A tryptophan in a loop, next to a methionine, marks this site on a single-stranded DNA-binding protein. The site also takes in strands and loops carrying other aromatic residues and several lysines. The binder is a nanobody, numbered sequentially rather than by an antibody scheme. All structures and outcomes here are computed, with each predicted complex judged at its interface, and none is measured.

Target: MYNTKTATINNEEFNSNYIPVGINDNITLKEVSVEKSPQGKDFLRVTFENEAGQTAEFTEWKNEKNMWIKTDADLQNKDNQQFGRIIQLINCFTTTPDVEINSFDEMIKWVKGILDPFIKDKKNLRLKVTYNKNGYTQVSKYGTYVEPMDVAESQIKLFKNDLLERPVKADAEKPADPLATNPMNVDTPVTEAKDVNELPF

Starting nanobody: QVQLVESGGGLVQAGGTLKLSCAASGSITSINGAAWYRQAPGKQRELVASIDSDGNAYYADSVKGRFTISKDNAENTLYLRMNSLKPEDTAVYYCKAEIPEERIDFDYWGQGTQVTVSS

Backbone model:
Amino acid sequence: MYNTKTATINNEEFNSNYIPVGINDNITLKEVSVEKSPQGKDFLRVTFENEAGQTAEFTEWKNEKNMWIKTDADLQNKDNQQFGRIIQLINCFTTTPDVEINSFDEMIKWVKGILDPFIKDKKNLRLKVTYNKNGYTQVSKYGTYVEPMDVAESQIKLFKNDLLERPVKADAEKPADPLATNPMNVDTPVTEAKDVNELPF
Amino acid sequence: QVQLVESGGGLVQAGGTLKLSCAASGSITSINGAAWYRQAPGKQRELVASIDSDGNAYYADSVKGRFTISKDNAENTLYLRMNSLKPEDTAVYYCKAEIPEERIDFDYWGQGTQVTVSS
Repeated sequence: MYNTKTATINNEEFNSNYIPVGINDNITLKEVSVEKSPQGKDFLRVTFENEAGQTAEFTEWKNEKNMWIKTDADLQNKDNQQFGRIIQLINCFTTTPDVEINSFDEMIKWVKGILDPFIKDKKNLRLKVTYNKNGYTQVSKYGTYVEPMDVAESQIKLFKNDLLERPVKADAEKPADPLATNPMNVDTPVTEAKDVNELPF
Repeated sequence: QVQLVESGGGLVQAGGTLKLSCAASGSITSINGAAWYRQAPGKQRELVASIDSDGNAYYADSVKGRFTISKDNAENTLYLRMNSLKPEDTAVYYCKAEIPEERIDFDYWGQGTQVTVSS
């Protein structure tokens, strides 16, 4: 049946494989994997799935010193926050055992070992999904991001920093002109959305 | 196979200027975050400068005011302009870039370029 009044333009094609941004119900754990980056670093990937087969994921990486993580104490704080995010997920299925794990590589293998048996259970979770700065959907890492559907009162919140609209990079922000080689003169990326209708969820 | 290639190193007298470049070879969509590191003989690799995905630049105290990191999004190229070079800036300089593949930012490292500052 072909009807000009019901014809549509599929502007949502590249979002059809991914869980939409926002707080999503009836999400299940799909996969927990320890993977290697192209340059050989191990990382954790955690994948979730909805009833339609759409996915969302997050990754965890070894924390290392940088401009934001300057001291051993800063590094330990980042490791504690990272483990806290992981414990949120584990606690959806079981009480997290008391543990002390001395390396990131051991920690992510341990996490996989704990979570893998629960994948077959298809336990329904509530999951927060946001855009990253590159316009891809991701599992949020802010605050409470995951919980069982059966909790008495949801603890998942939407914060002001949560990107619920696809960010737009300024493709024509600045020509490759030598006049703009000083970072103090670098134009800030344009943050105004040109067309919010490109993000219909 | 994405590779980062540094160029622009060499020998320079103290007080001189160099501009390092780091270009991605291969097919990439963007460079999201990036940094320059350096390693002098017998020392640990240290961060020199970084630039985040929003374009905010950060510098080690030892190079603040002398070095400038920048990123050319159209060319997918990272730069380090080094002014007022000192002998203690002598090192192999490495770029690091966060390059997205299938929605994940992966870290890539260059092979390094030698900078030698003579007194």

Mutations are always in the nanobody, and each design is built on and compared with the best design so far.

Q: What happens with glycine in place of Arg103, serine in place of Asp107 and leucine in place of Tyr108, all in CDR3?

A: The design is predicted to bind far worse, with no reliable pose. Arg103 originally lies against the target's Tyr18 and Tyr136 and hydrogen-bonds to Thr137, which glycine has no side chain to reproduce. Tyr108's ring, resting on target Pro38 and Gln39, also goes.

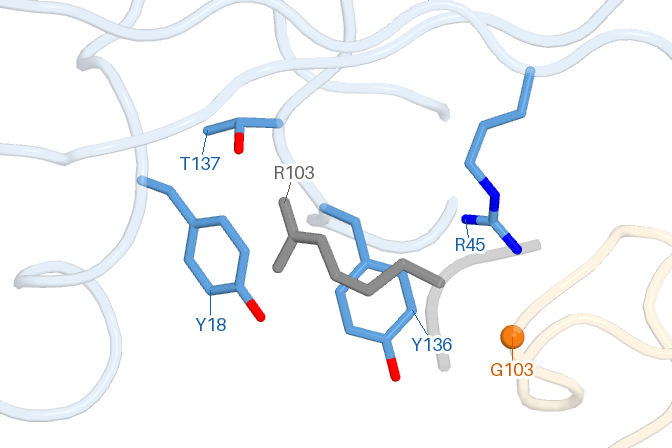
Glycine in place of Arg103, overlaid on the earlier pose near target Tyr18, Tyr136 and Thr137, with old side chains gray, new ones orange and target residues blue. In every panel, a dashed line is a polar contact in that particular model; the description keeps to bonds found in a majority of the models.

Q: What about methionine in place of Tyr58 in CDR2, valine in place of Arg103 and methionine in place of Ile104?

A: Predicted binding is much worse, and the complex is unresolved. Valine lacks arginine's reach and hydrogen-bonding groups. The methionines may also disturb Tyr58's packing on target Met67 and Trp68, and Ile104's on Thr59.

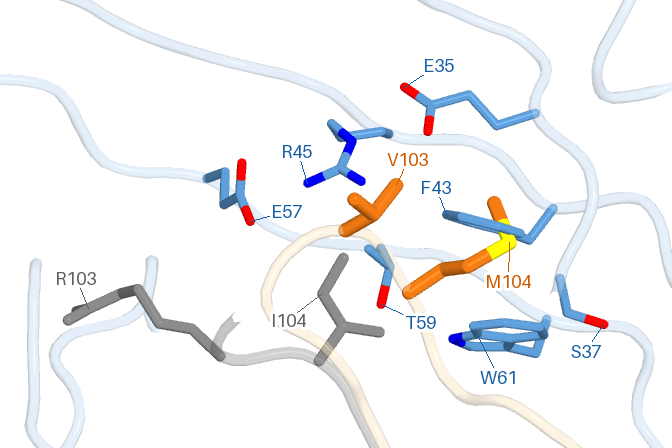
Valine and methionine in place of Arg103 and Ile104, overlaid near target Phe43, Glu57 and Thr59.

Q: How does the nanobody fare with glutamine in place of Asn32 in CDR1, threonine in place of Ser53 in CDR2 and histidine in place of Ile104?

A: It is expected to bind far worse and cannot be placed confidently. Asn32 and Ser53 only graze the target, so suspicion falls on the polar ring replacing Ile104's hydrocarbon against target Thr59.

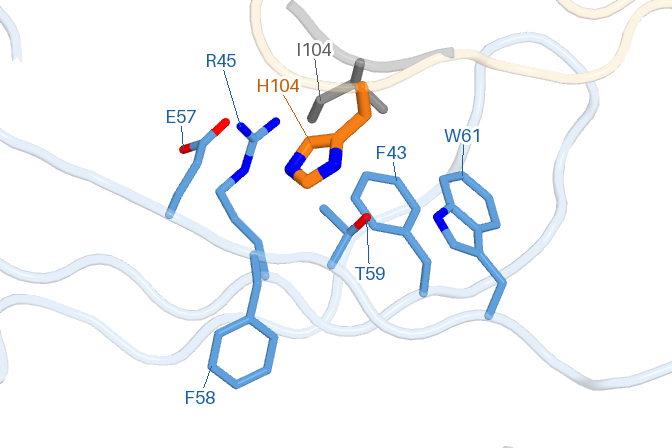
Histidine in place of Ile104, overlaid near target Phe43, Thr59 and Trp61.

Q: What follows from aspartate in place of Asn32, leucine in place of Asp54 and glutamate in place of Arg103?

A: Modelled binding is far worse, without a dependable pose. Asp54 has no lasting contact to lose. Glutamate reverses Arg103's charge and cannot donate hydrogen bonds to target Thr137, a plausible cause.

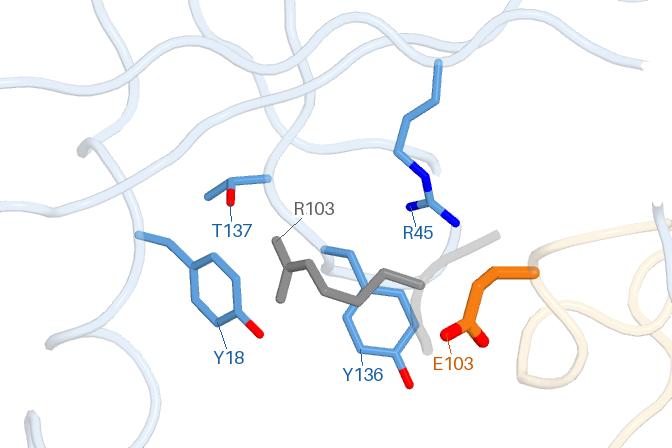
Glutamate in place of Arg103, overlaid near target Tyr18, Tyr136 and Thr137.

Q: What about glutamine in place of Tyr58 and glycine in place of Tyr108?

A: This design is predicted to bind much worse, and no clear complex emerges. It removes the rings lying on target Met67 and Trp68 and on Pro38 and Gln39. Either loss could be responsible.

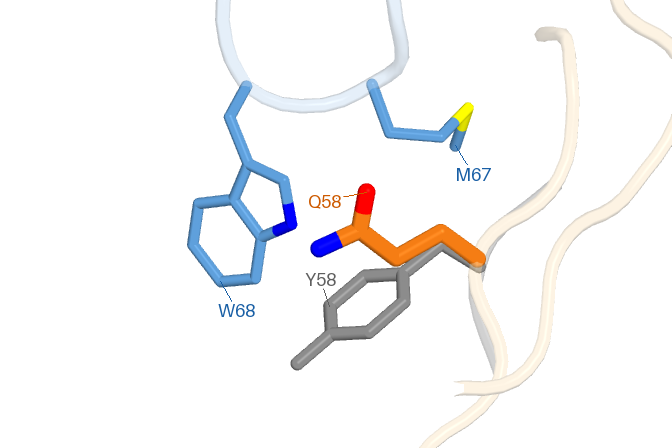
Glutamine in place of Tyr58, overlaid near target Met67 and Trp68.

Q: What comes of aspartate in place of Gly33 in CDR1 and leucine in place of Asp52 in CDR2?

A: The design is predicted to bind better, and both mutations carry forward. Neither original residue has a steady contact, nor does Leu52, but Asp33 forms a salt bridge with target Lys133. The pose shifts, letting the nanobody's Glu98 pair with Lys133 too, while its Asn32 and Asp105 hydrogen-bond to target Asn134. Placing acid near that lysine probably helps, although leucine may contribute.

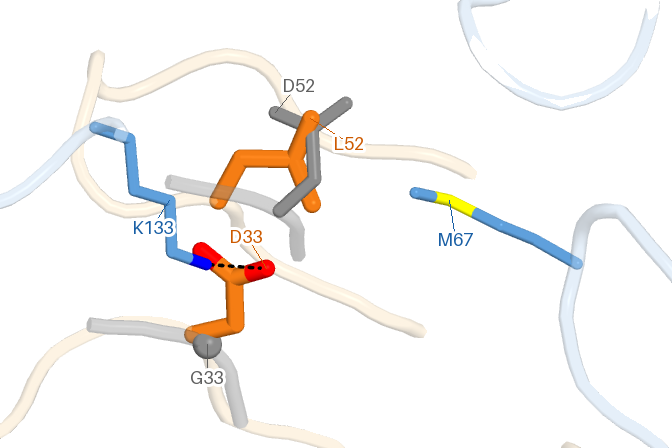
Leucine in place of Asp52 and aspartate in place of Gly33, with target Met67 and Lys133.

Q: What happens with tyrosine in place of Ser30, valine in place of Glu102, leucine in place of Ile104 and tyrosine in place of Phe106?

A: Predicted binding is far worse, and the pose is uncertain. Before mutation, Ser30 hydrogen-bonds to target Lys169, Ile104 touches Phe43 and Thr59, and Phe106 nestles among Ser37, Pro38, Phe43 and Trp61. That largely nonpolar patch may not tolerate an added hydroxyl or different branching.

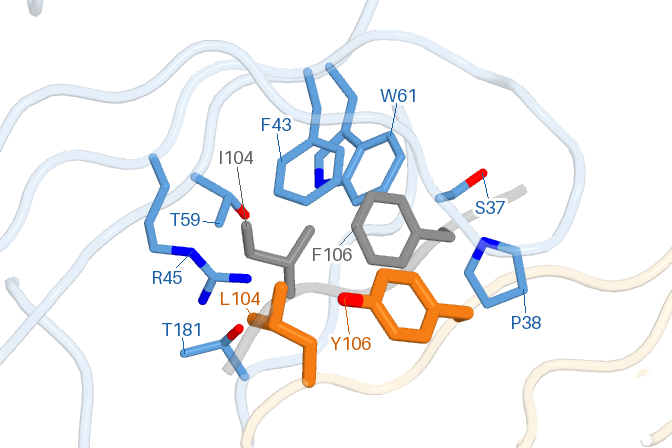
Tyrosine in place of Phe106 and leucine in place of Ile104, with target Pro38, Phe43, Thr59 and Trp61.

Q: What about lysine in place of Asp33, leucine in place of Glu102 and valine in place of Ile104?

A: The nanobody is expected to bind much worse, with no trustworthy placement. Lysine puts a positive charge where Asp33 pairs with target Lys133, inviting repulsion. The shorter valine may also cover target Phe43 and Thr59 less well.

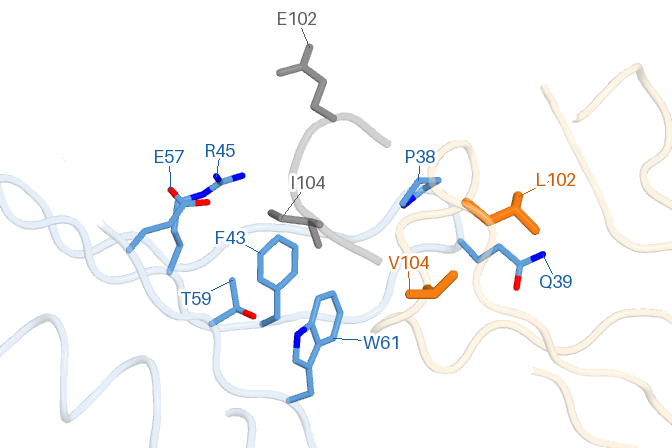
Valine in place of Ile104 and leucine in place of Glu102, overlaid near target Pro38, Phe43 and Thr59.

Q: What follows from glycine in place of Asn32, isoleucine in place of Leu52, and glutamate in place of both Asp105 and Phe106?

A: It is modelled as binding far worse and finds no convincing pose. Glutamate brings charge to Phe106's seat against target Phe43 and Trp61, which is likely costly. Both residues that hydrogen-bond to target Asn134 change as well.

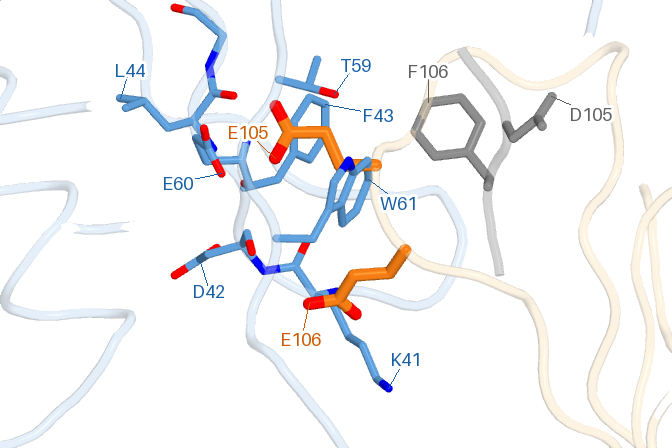
Glutamate in place of Phe106 and Asp105, overlaid near target Phe43, Thr59 and Trp61.

Q: How does a design fare with tyrosine in place of Asn32 and Asp105, and tryptophan in place of Leu52 and Tyr58?

A: Binding is predicted to be far worse, leaving the complex undefined. Bulky rings replace the small polar partners of target Asn134, and the tryptophans may crowd Met67 and Trp68.

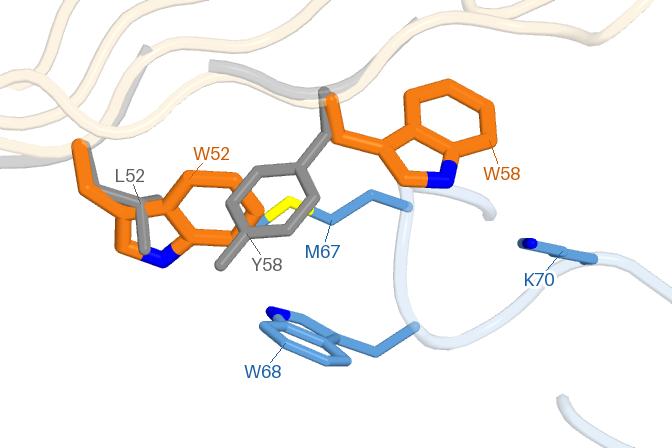
Tryptophan in place of Tyr58 and Leu52, overlaid near target Met67 and Trp68.

Q: What comes of aspartate in place of Gly55, glutamine in place of Glu101 and glycine in place of Glu102?

A: This design is predicted to bind better and becomes the best design so far. The contacts do not explain why. Position 55 stays clear of the target, position 101 stops grazing Pro38, and position 102 gives up its backbone hydrogen bond to Tyr136. The pose shifts, and Asn32 loses its bond to target Lys169.

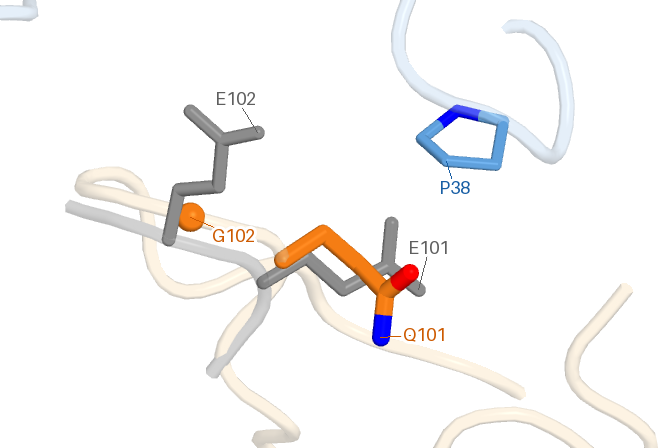
Glycine in place of Glu102 and glutamine in place of Glu101, with target Pro38.

Q: What about aspartate in place of Asn32, lysine in place of Asp54, tyrosine in place of Asn56 and valine in place of Arg103?

A: Computed binding is much worse, in a different pose. Asp32 keeps the hydrogen bond to target Asn134, while Lys54 and Tyr56 contribute little contact. Val103 touches target Tyr18, Glu57 and Tyr136, and its backbone bonds to Asn132, but the bonds to Thr137 vanish. Packing alone may be insufficient here.

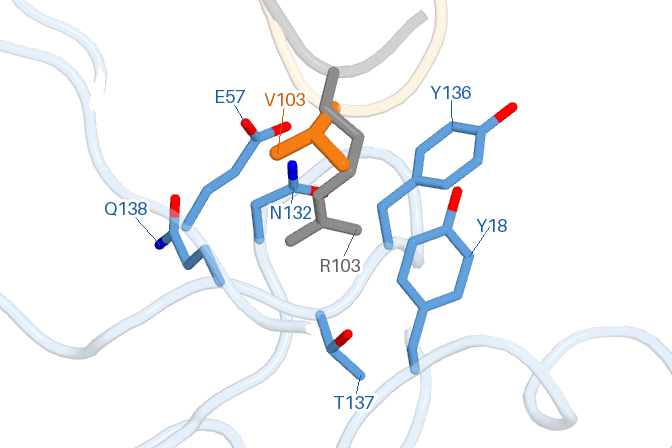
Valine in place of Arg103, with target Tyr18, Glu57, Asn132, Tyr136 and Thr137.

Q: What happens with phenylalanine in place of Tyr58, proline in place of Gly102 and histidine in place of Arg103?

A: The design is expected to bind far worse, with no secure pose. Histidine is probably too short to reproduce arginine's bonds to target Thr137, and proline may constrain the neighboring backbone.

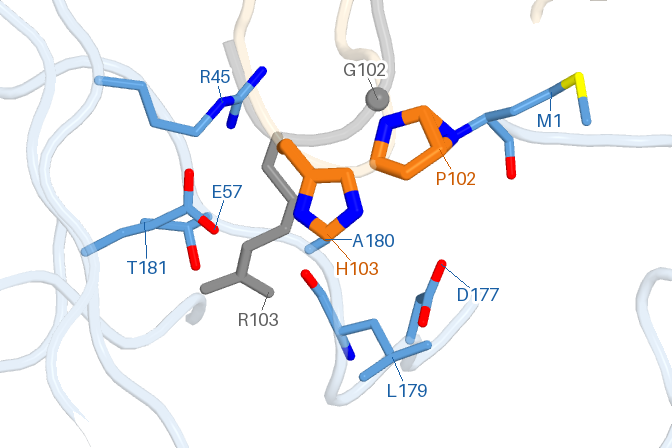
Histidine in place of Arg103 and proline in place of Gly102, with target Arg45, Glu57 and Leu179.

Q: What follows from phenylalanine in place of Gly102 and aspartate in place of Tyr108?

A: Predicted binding is much worse, and placement is unreliable. Aspartate offers no flat ring for target Pro38 and Gln39, while phenylalanine adds bulk where glycine only brushes Tyr136.

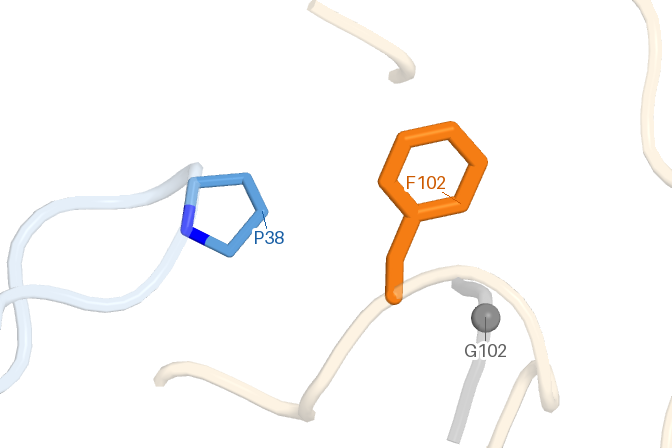
Phenylalanine in place of Gly102, overlaid near target Pro38.

Q: What about valine in place of Ile28, lysine in place of Leu52, alanine in place of Tyr58 and glutamate in place of Asp107?

A: The nanobody is predicted to bind better, and these mutations are kept. Asp107 only skims target Gln39, whereas the longer glutamate forms a salt bridge with Lys41. Lys52 rests on target Trp68, as Leu52 does by this stage, and Val28 makes no steady contact. In the shifted pose, Ala58 touches both Met67 and Trp68, where tyrosine had retained only Met67, and the nanobody's Ser50 also meets Trp68. The bridge and the fit around Trp68 may both help. Position 58 evidently can do without a ring.

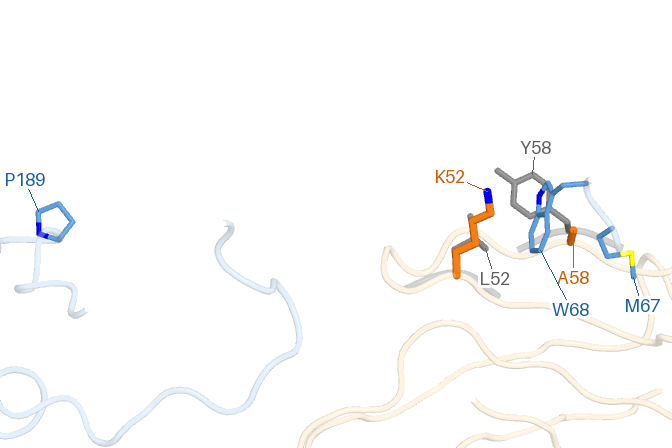
Alanine in place of Tyr58 and lysine in place of Leu52, with target Met67 and Trp68.

Q: What comes of threonine in place of Ser50, isoleucine in place of Tyr59, lysine in place of Arg103 and phenylalanine in place of Tyr108?

A: It is predicted to bind far worse, in a shifted pose. Phe108 preserves the packing on target Pro38 and Gln39, and position 59 still grazes Met67, but Thr50 loosens contact with Trp68. Lys103 touches target Tyr18 and Glu57 while losing Tyr136 and Thr137, suggesting that positive charge cannot replace arginine's flat, hydrogen-bonding tip.

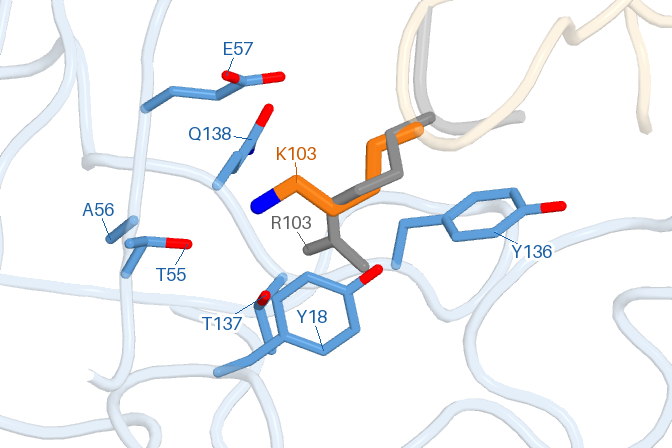
Lysine in place of Arg103, with target Tyr18, Glu57, Tyr136 and Thr137.

The best design overall is the one that introduces Val28, Lys52, Ala58 and Glu107, retaining Asp33, Asp55, Gln101 and Gly102. It has a confidently modelled interface and is predicted to bind far better than the start.

Final nanobody: QVQLVESGGGLVQAGGTLKLSCAASGSVTSINDAAWYRQAPGKQRELVASIKSDDNAAYADSVKGRFTISKDNAENTLYLRMNSLKPEDTAVYYCKAEIPQGRIDFEYWGQGTQVTVSS

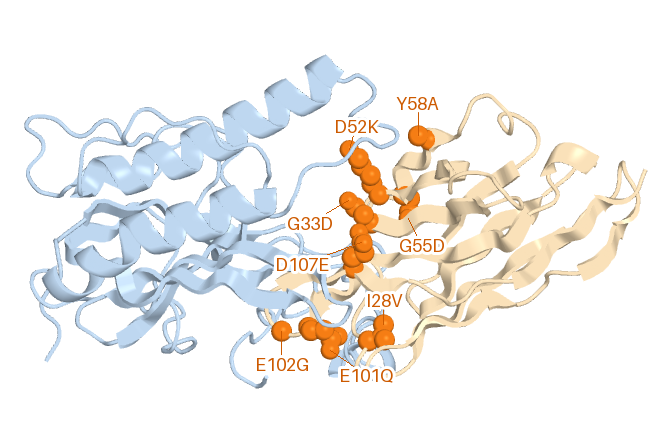
The final complex, with the target pale blue, the nanobody pale orange and side chains that differ from the start as orange spheres.

The predictions favor a binder anchored by CDR3: arginine at 103 against target Tyr18, Tyr136 and Thr137, isoleucine at 104 on Phe43 and Thr59, phenylalanine at 106 among Pro38, Phe43 and Trp61, and an aromatic ring at 108 on Pro38 and Gln39. Every design altering these positions fares far worse, though always with other mutations, so individual contributions remain inferred.

Around this core, the models favor acids facing the target's lysines: Glu107 at Lys41, and Asp105 at Lys133, taking over the bridge first made by Asp33. Small polar side chains at 32 and 105 suit target Asn134, while Leu47, Ser50, Lys52 and Ala58 cover the loop bearing Met67 and Trp68. The predictions argue against positive charge facing Lys133, charge at 106, bulky rings at 32, 52 or 105, and even conservative substitutions for Arg103, Ile104 or Phe106.